The target is an ABM domain-containing protein from Alphaproteobacteria.

Target sequence: MSERISLVAYLQAKPGKEQKLVDTLLSLVGPTRQEAGCIDYHLHRSNEDPRRFMFYENWHSKKDLDDHLAKPHLVPLLSRTDELLDGEIELELFTMLSEAPV

Starting nanobody, numbered sequentially along the chain: QVQLQESGGGLVQPGGSLRLSCAASGLPFIPYDASWYRQAPGKERELVATTGNTGKKTQYADSVKGRFTISRDNAKNTVSLQMNSLKPEDTAVYYCNLESVLSLDPEEYWGQGTQVTVSS

The two are predicted to dock like this:
Amino acid sequence: MSERISLVAYLQAKPGKEQKLVDTLLSLVGPTRQEAGCIDYHLHRSNEDPRRFMFYENWHSKKDLDDHLAKPHLVPLLSRTDELLDGEIELELFTMLSEAPV
Amino acid sequence: QVQLQESGGGLVQPGGSLRLSCAASGLPFIPYDASWYRQAPGKERELVATTGNTGKKTQYADSVKGRFTISRDNAKNTVSLQMNSLKPEDTAVYYCNLESVLSLDPEEYWGQGTQVTVSS
């Protein structure tokens, strides 16, 4: 628990691809939450930009996050990045300083 | 374990083309920027091309702009370099490089290199 890590990932949909991206990103949620290393995995849409989406993720360790990023259930997204995304995937790691709610 | 394997090098005449490929295994691919570097005998290794994690943002050394194209396939964990209009000065060992975007002290991986020789 003391070595837990947070990841924020931003994804920008190409114009007209918003729903296809959302459907693809939602398909990752179930399999990801079943990974033993996954604490939280939540998809969000920006209130300011309907093409901008964000995952907020918490993992038991950096190793667990690395294992997740190599999982084959990410292939539905990874095989469609040219079709669906407008720009790079923005990734940043965080350390949670406050305790998670019980 | 992490492995980067380059392929596609060889001997080609001036004006010819080659396509280099780098296959990555043992790591997630998406958190890495991908680059090609080259090193000619007696020279320092130099950046040739780089691409962001989805392949949308690219940068090239001035000496190769308009002739070389970097691309990546995140489903196959590969990065490629299409080299057109090759010149003798392009002769070098070409190296694949992955650099993590997820670390303040970024992890970095290198392939073992593939020889490109441009000679008549």
């Amino acid at each position: 628990m003391s070595e837990r890590i947070s990841l924020v990932a931003y994804l920008q949909a190409k114009p007209g691809k918003e729903q296809k991206l959302v459907d693809t990103l939602l398909s990752l949620v179930g399999p990801t939450r079943q990974e033993a290393g996954c604490i939280d995995y939540h998809l969000h849409r920006s209130n300011e930009d309907p093409r901008r989406f964000m995952f907020y993720e918490n993992w038991h360790s950096k190793k667990d996050l690395d294992d997740h990023l190599a999982k084959p259930h990410l292939v539905p997204l990874l095989s469609r990045t040219d079709e669906l995304l407008d720009g790079e995937i923005e990734l940043e790691l965080f350390t949670m300083l406050s305790e998670a709610p019980v | 374990q992490v492995q980067l394997q380059e392929s596609g090098g060889g001997l080609v005449q001036p004006g010819g083309s080659l396509r280099l490929s780098c296959a990555a295994s043992g790591l997630p691919f998406i958190p890495y920027d991908a680059s090609w570097y080259r090193q000619a005998p007696g020279k320092e290794r130099e950046l040739v091309a780089t691409t962001g994690n989805t392949g949308k943002k690219t940068q090239y050394a001035d000496s190769v702009k308009g002739r070389f194209t970097i691309s990546r396939d995140n489903a196959k964990n590969t990065v490629s370099l299409q080299m057109n209009s090759l010149k003798p000065e392009d002769t070098a060992v070409y190296y694949c490089n992955l650099e993590s975007v997820l670390s303040l002290d970024p992890e970095e991986y290198w392939g073992q290199g593939t020889q490109v020789t441009v000679s008549s």

All structures and binding outcomes described here are computed predictions, not measurements.

## P28→F and G52→S

The first variant mutates binder P28 in CDR1, which rests against target L69 and A70, and G52 in CDR2, which grazes target E88. The predicted outcome for binding is a large decline, and the starting design remains the current lead. The variant cannot be placed reliably on the target, so contacts do not explain the loss or show which mutation causes it.

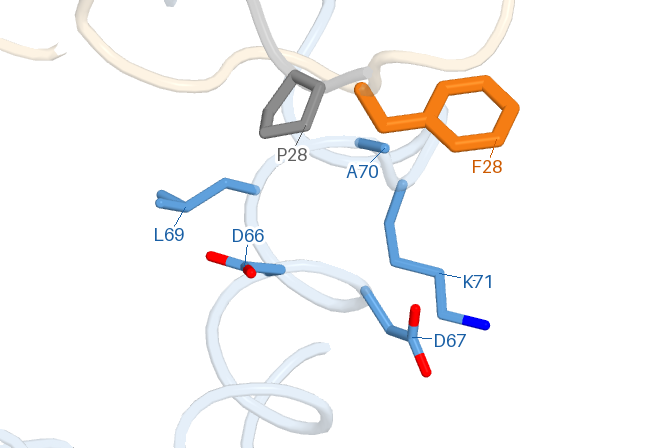
P28→F, overlaid on the earlier design's pose near target D66, L69 and A70, with the old side chain gray, the new one orange and target residues blue. Throughout, dashed lines are the polar contacts of just the one model drawn; the text goes by what most predictions agree on, which may be fewer bonds.

## V101→R

Binder V101 in CDR3 lies against L91 on a target strand. With arginine here, predicted binding stays about the same, and valine is kept. R101 makes no stable contact with the target, which suggests that the valine's contact with L91 contributes little.

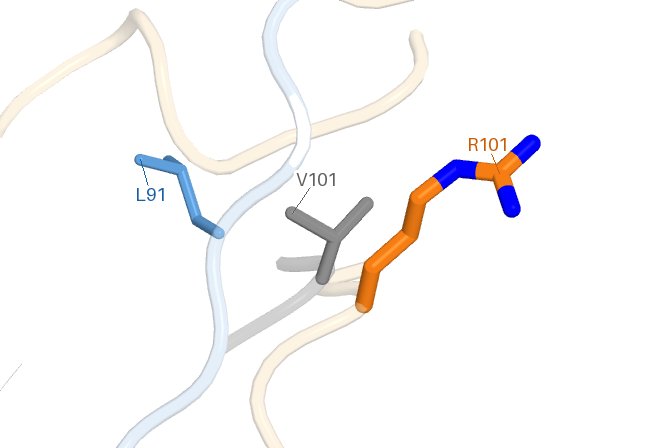
V101→R beside target L91.

## P28→M and P31→Q

Both CDR1 prolines are replaced: P28, which contacts target L69 and A70, and P31, which just reaches target L69 and L91. Modelled binding deteriorates sharply versus the current lead, and both mutations are dropped.

M28 keeps the old contacts and adds target L78, while Q31 only brushes target D66. Binder G55 and K56 also gain contacts with target E88, so the contacts do not account for the loss. Proline rigidity may help shape the loop, although this pair does not separate the two positions.

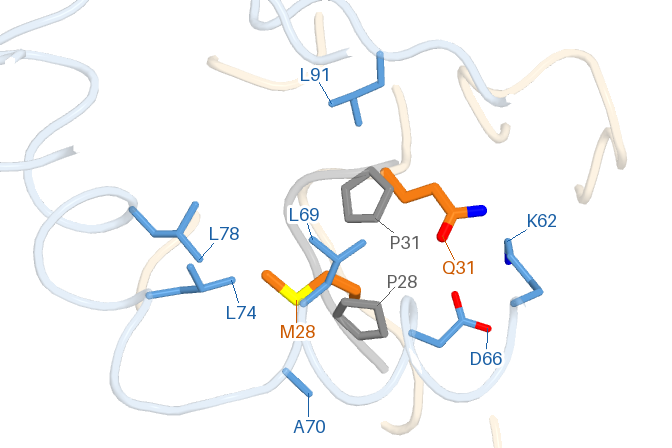
P28→M and P31→Q with target D66, L69, A70, L78 and L91.

## K56→N

Binder K56 in CDR2 sits against target G87, hydrogen-bonds to the backbone of L85 and forms a backbone hydrogen bond with E88. Its positive charge lies close to that of target K14. The asparagine variant is predicted to come out ahead, and it becomes the current lead.

N56 keeps the bonds and the packing, and adds hydrogen bonds to the target backbone at T81 and G87. Binder T54 also gains packing and a backbone hydrogen bond with T81. The short, neutral amide probably helps both by relieving charge repulsion and by pairing with exposed backbone groups.

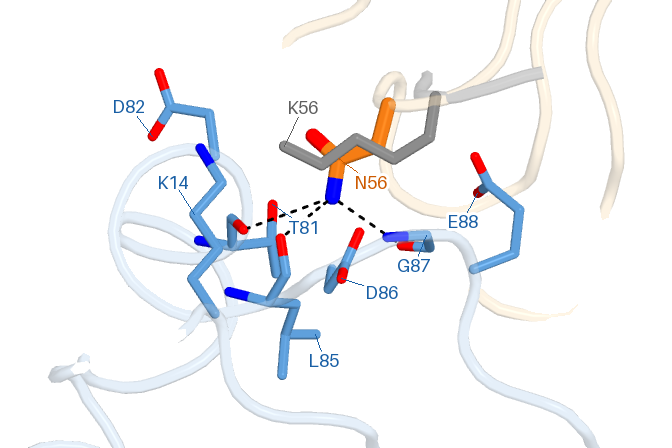
K56→N among target K14, T81, L85, G87 and E88.

## I30→E and G52→Q

Binder I30 in CDR1 nestles against target L78 and I89, while G52 has only slight contact with target E88. The double variant is expected to bind far more loosely than the current lead and is set aside. No dependable binding arrangement emerges. A carboxylate would plausibly suit the hydrophobic L78 and I89 poorly, but the added side chain at position 52 could also be responsible.

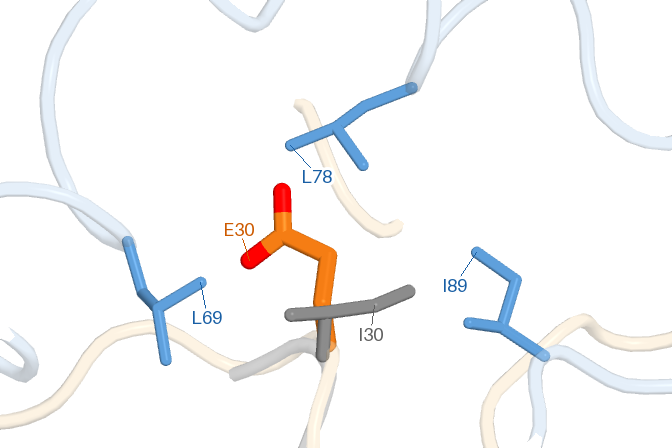
I30→E, overlaid on the earlier design's pose near target L69, L78 and I89.

## N56→L

Leucine replaces binder N56, which hydrogen-bonds to the target backbone at T81, L85 and G87. The predicted binding outlook is negative, so asparagine stays.

L56 lies against target D82, L85 and G87 and retains the backbone bond to E88. The amide's hydrogen bonds disappear, however, as do the contacts of binder T54 with target T81. Because leucine is also neutral, the result suggests that asparagine contributes through polar bonding, beyond simply lacking a positive charge.

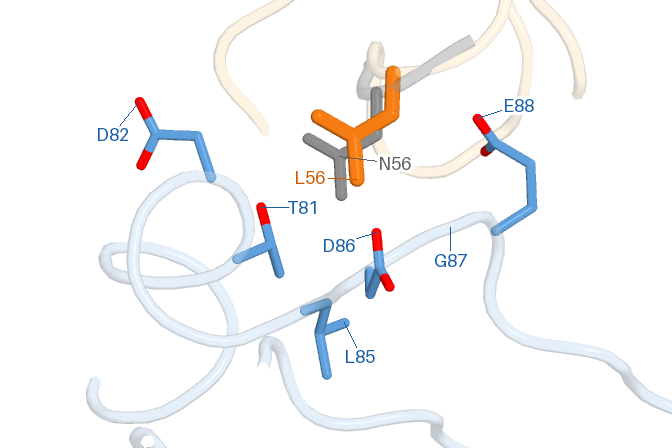
N56→L with target T81, D82, L85, G87 and E88.

## G52→N

Binder G52, at the fringe of target E88, is changed to asparagine on its own. The computed outcome is a steep decline in binding, and glycine is retained. The variant has no trustworthy placement on the target. Since glycine offers so little direct contact, its likely role is to leave room or to permit the backbone shape that CDR2 needs.

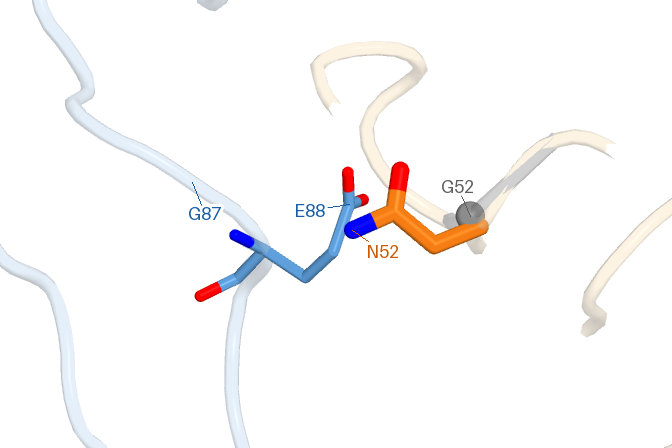
G52→N, overlaid on the earlier design's pose beside target G87 and E88.

## N53→E and G55→P

Binder N53 forms a backbone hydrogen bond with target E88, lies against I89 and bonds to the I89 backbone. Binder G55 only skims E88. With glutamate and proline in their places, predicted binding falls far below that of the current lead, and neither is kept.

The bound arrangement is uncertain. Glutamate may be repelled by E88, and proline may distort the loop, but their effects cannot be separated.

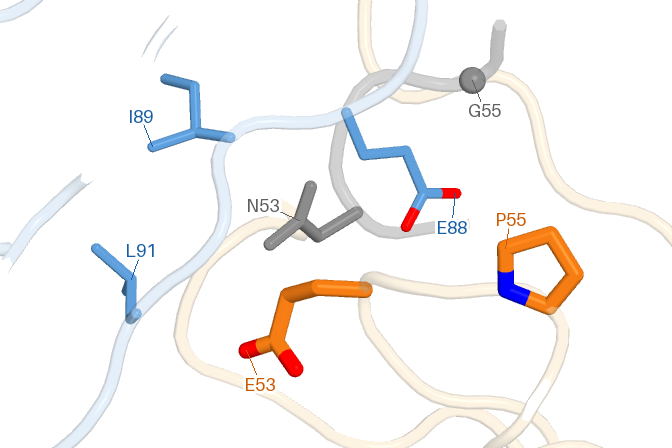
N53→E and G55→P near target E88, I89 and L91.

## N53→Y and G55→L

The same binder positions receive bulky, uncharged residues in place of N53, which engages target E88 and I89, and G55, which grazes E88. Modelled binding deteriorates severely, leaving the current lead unchanged. No reliable complex is available to interpret. Crowding or altered loop geometry could explain the loss, as could removal of the N53 amide.

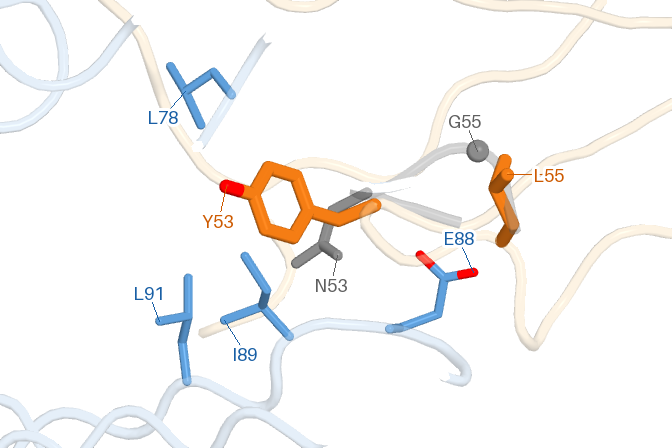
N53→Y and G55→L, overlaid on the earlier design's pose near target L78, E88, I89 and L91.

## P31→A and T54→Y

In the current lead, binder P31 rests on target L69. Binder T54 fits against target T81, E88 and I89, with hydrogen bonds to T81, G87 and E88. The variant is predicted to come out far behind and is discarded.

Its position on the target is unresolved. Tyrosine may be too large for the closely surrounded site at 54, though loss of the proline could also contribute.

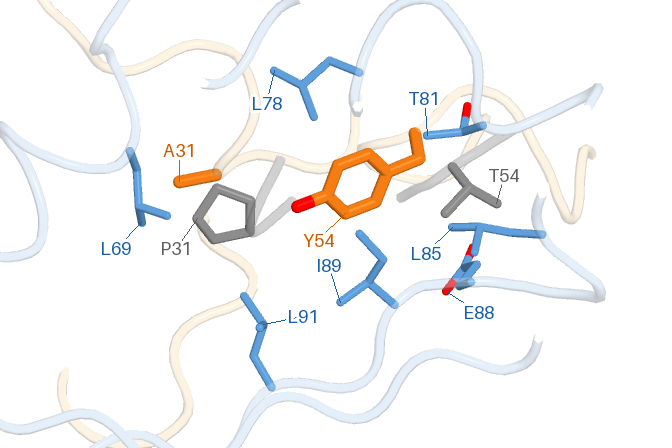
P31→A and T54→Y with target L69, T81, L85, E88 and I89.

## T54→S

This mutation removes a methyl group from binder T54, which contacts target T81, G87, E88 and I89, while preserving its hydroxyl. The variant is expected to bind more tightly and becomes the current lead, carrying N56 with it.

S54 keeps the packing and backbone hydrogen bonds with T81 and E88. It loses the G87 bond and the additional bond to E88, and it now hydrogen-bonds to the I89 backbone instead of packing against that residue. Binder G55 gains a backbone bond to E88. The smaller side chain may let the loop settle into better backbone pairing.

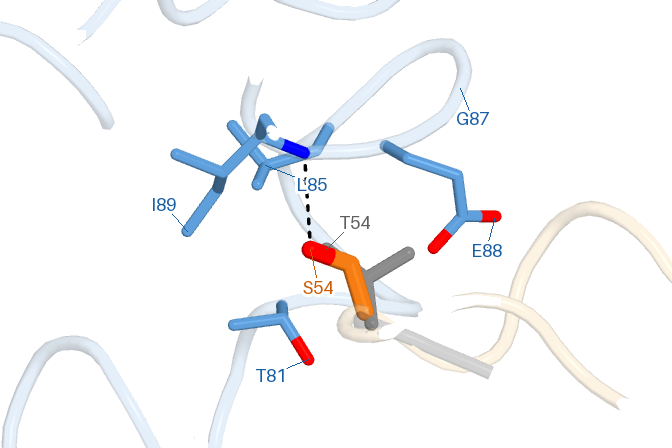
T54→S among target T81, G87, E88 and I89.

## P28→E

Binder P28, now lying against target D66 and L69, is mutated alone to glutamate. The predicted binding outlook is strongly negative, and proline stays.

E28 touches target L69 and A70 but not D66. Repulsion from that aspartate is possible. However, the paired variants with uncharged phenylalanine or methionine here also fare poorly, so loss of proline's backbone constraint is the more general inference.

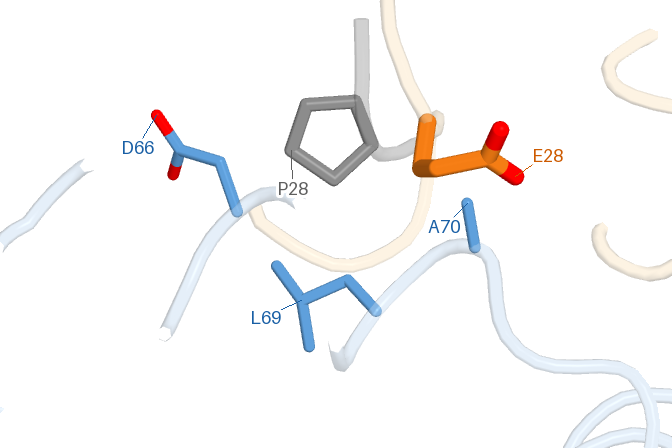
P28→E beside target D66, L69 and A70.

## G55→I and N56→T

Binder G55 and N56 both form backbone hydrogen bonds with target E88, and N56 also bonds to the target backbone at T81, L85 and G87. The computed outcome of replacing them is a large decline in binding, so the current lead stands.

The prediction does not settle on a bound position. Both new residues branch close to the backbone and may strain the turn, and threonine may not reach the amide's partners.

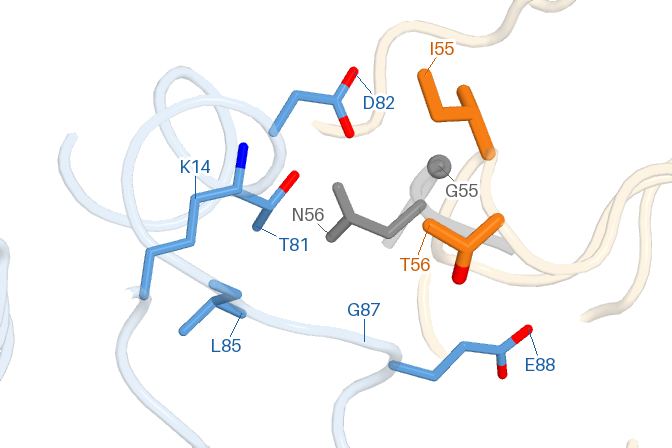
G55→I and N56→T near target T81, L85, G87 and E88.

## S54→A and L102→M

Binder S54 contacts target T81 and E88 and hydrogen-bonds to the I89 backbone. Binder L102 in CDR3 lies on target L91 and L93. With both mutations, predicted binding goes up, and this variant becomes the current lead.

A54 keeps the backbone bonds to T81 and E88 and the packing on E88, but gives up the I89 bond and T81 packing. Binder N53 regains packing against I89, and M102 covers the same leucines as L102. The hydroxyl at 54 thus appears dispensable. The gain could come from alanine's small size, methionine's flexible fit or both.

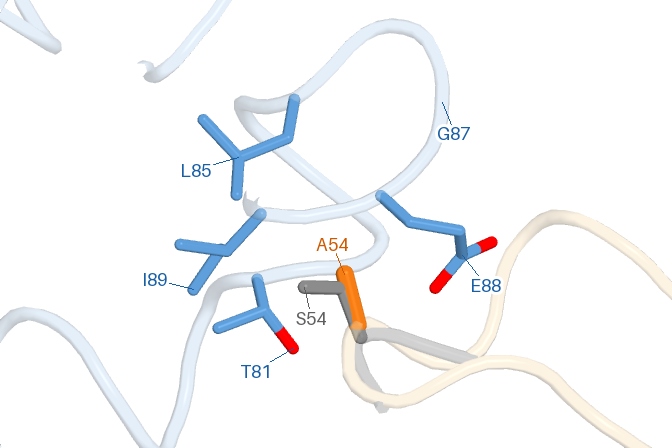
S54→A with target T81, G87, E88 and I89.

## G55→L

Binder G55, which makes a backbone hydrogen bond with target E88, is changed alone to leucine. Modelled binding deteriorates greatly versus the current lead, and glycine is kept. The variant cannot be positioned with confidence. Together with the paired variants at this position, the result suggests that the turn needs glycine's backbone freedom or its lack of a side chain.

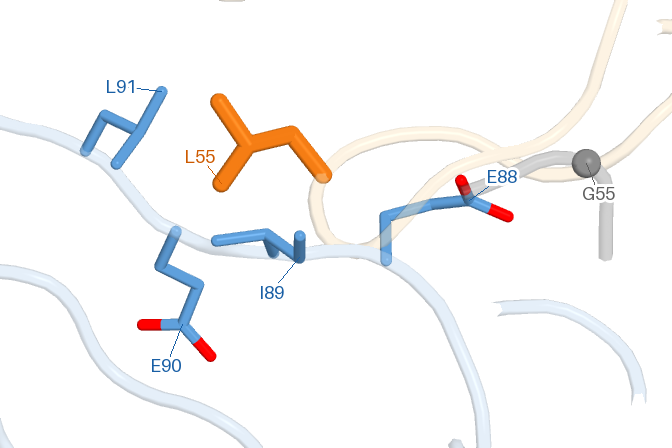
G55→L, overlaid on the earlier design's pose near target E88, I89, E90 and L91.

## G52→R and A54→M

Long side chains replace binder G52, which brushes target E88, and A54, which forms backbone bonds with target T81 and E88. The variant is expected to bind far more loosely and is not carried forward. No credible bound arrangement is found. Crowding in CDR2 is plausible, but given the result for G52→N, losing the glycine may be enough on its own.

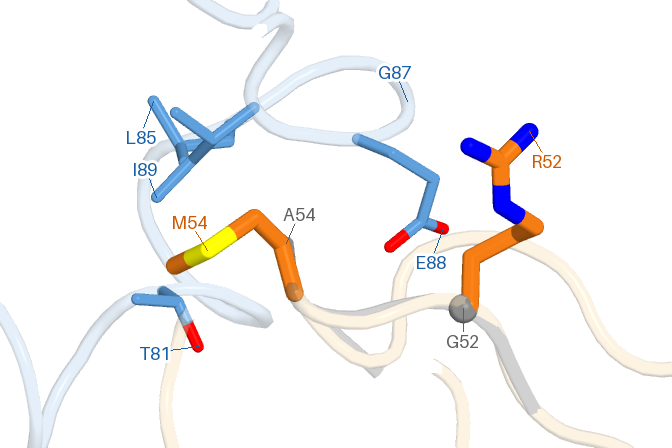
G52→R and A54→M, overlaid on the earlier design's pose near target T81, L85, E88 and I89.

## Final design and target preferences

The best design carries K56→N, T54→A (by way of serine) and L102→M. It is predicted to bind far better than the starting nanobody, and its interface is modelled with confidence.

Final sequence: QVQLQESGGGLVQPGGSLRLSCAASGLPFIPYDASWYRQAPGKERELVATTGNAGNKTQYADSVKGRFTISRDNAKNTVSLQMNSLKPEDTAVYYCNLESVMSLDPEEYWGQGTQVTVSS

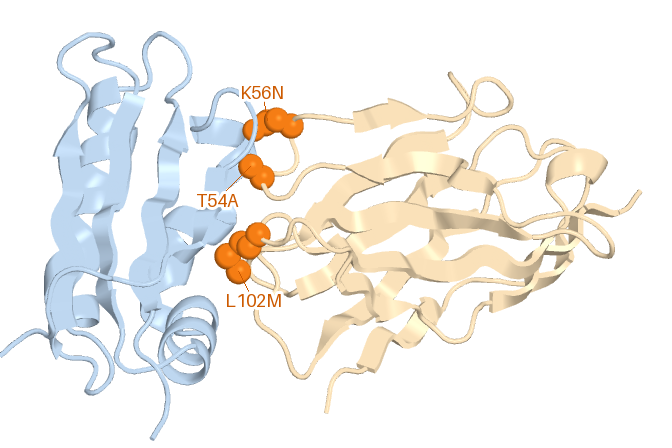
The whole final complex, with the target pale blue, the binder pale orange and the side chains changed by T54→A, K56→N and L102→M as orange spheres.

The predictions favor a compact CDR2 in which binder residues 53 to 57 form backbone hydrogen bonds with target E88. They favor glycine at 52 and 55, a small residue such as serine or alanine at 54, and a neutral amide at 56 that bonds to the target backbone at L85 and G87. Binder N53 links the loop to target I89, although its importance is never tested alone.

Mostly hydrophobic contacts surround this loop. In CDR1, proline is favored at 28, against target D66 and L69, and I30 covers target L78 and I89. In CDR3, methionine or leucine at 102 suits target L91 and L93, while position 101 tolerates arginine. The binder framework also takes part, with N74 contacting target L78 and T81, and A75 contacting target S79.

The predictions argue against replacing binder P28, G52 or G55, and against lysine or leucine at 56. Bulky residues at 53 or 54, acidic residues at 30 or 53 and loss of P31 also appear unfavorable, though that evidence comes only from paired mutations.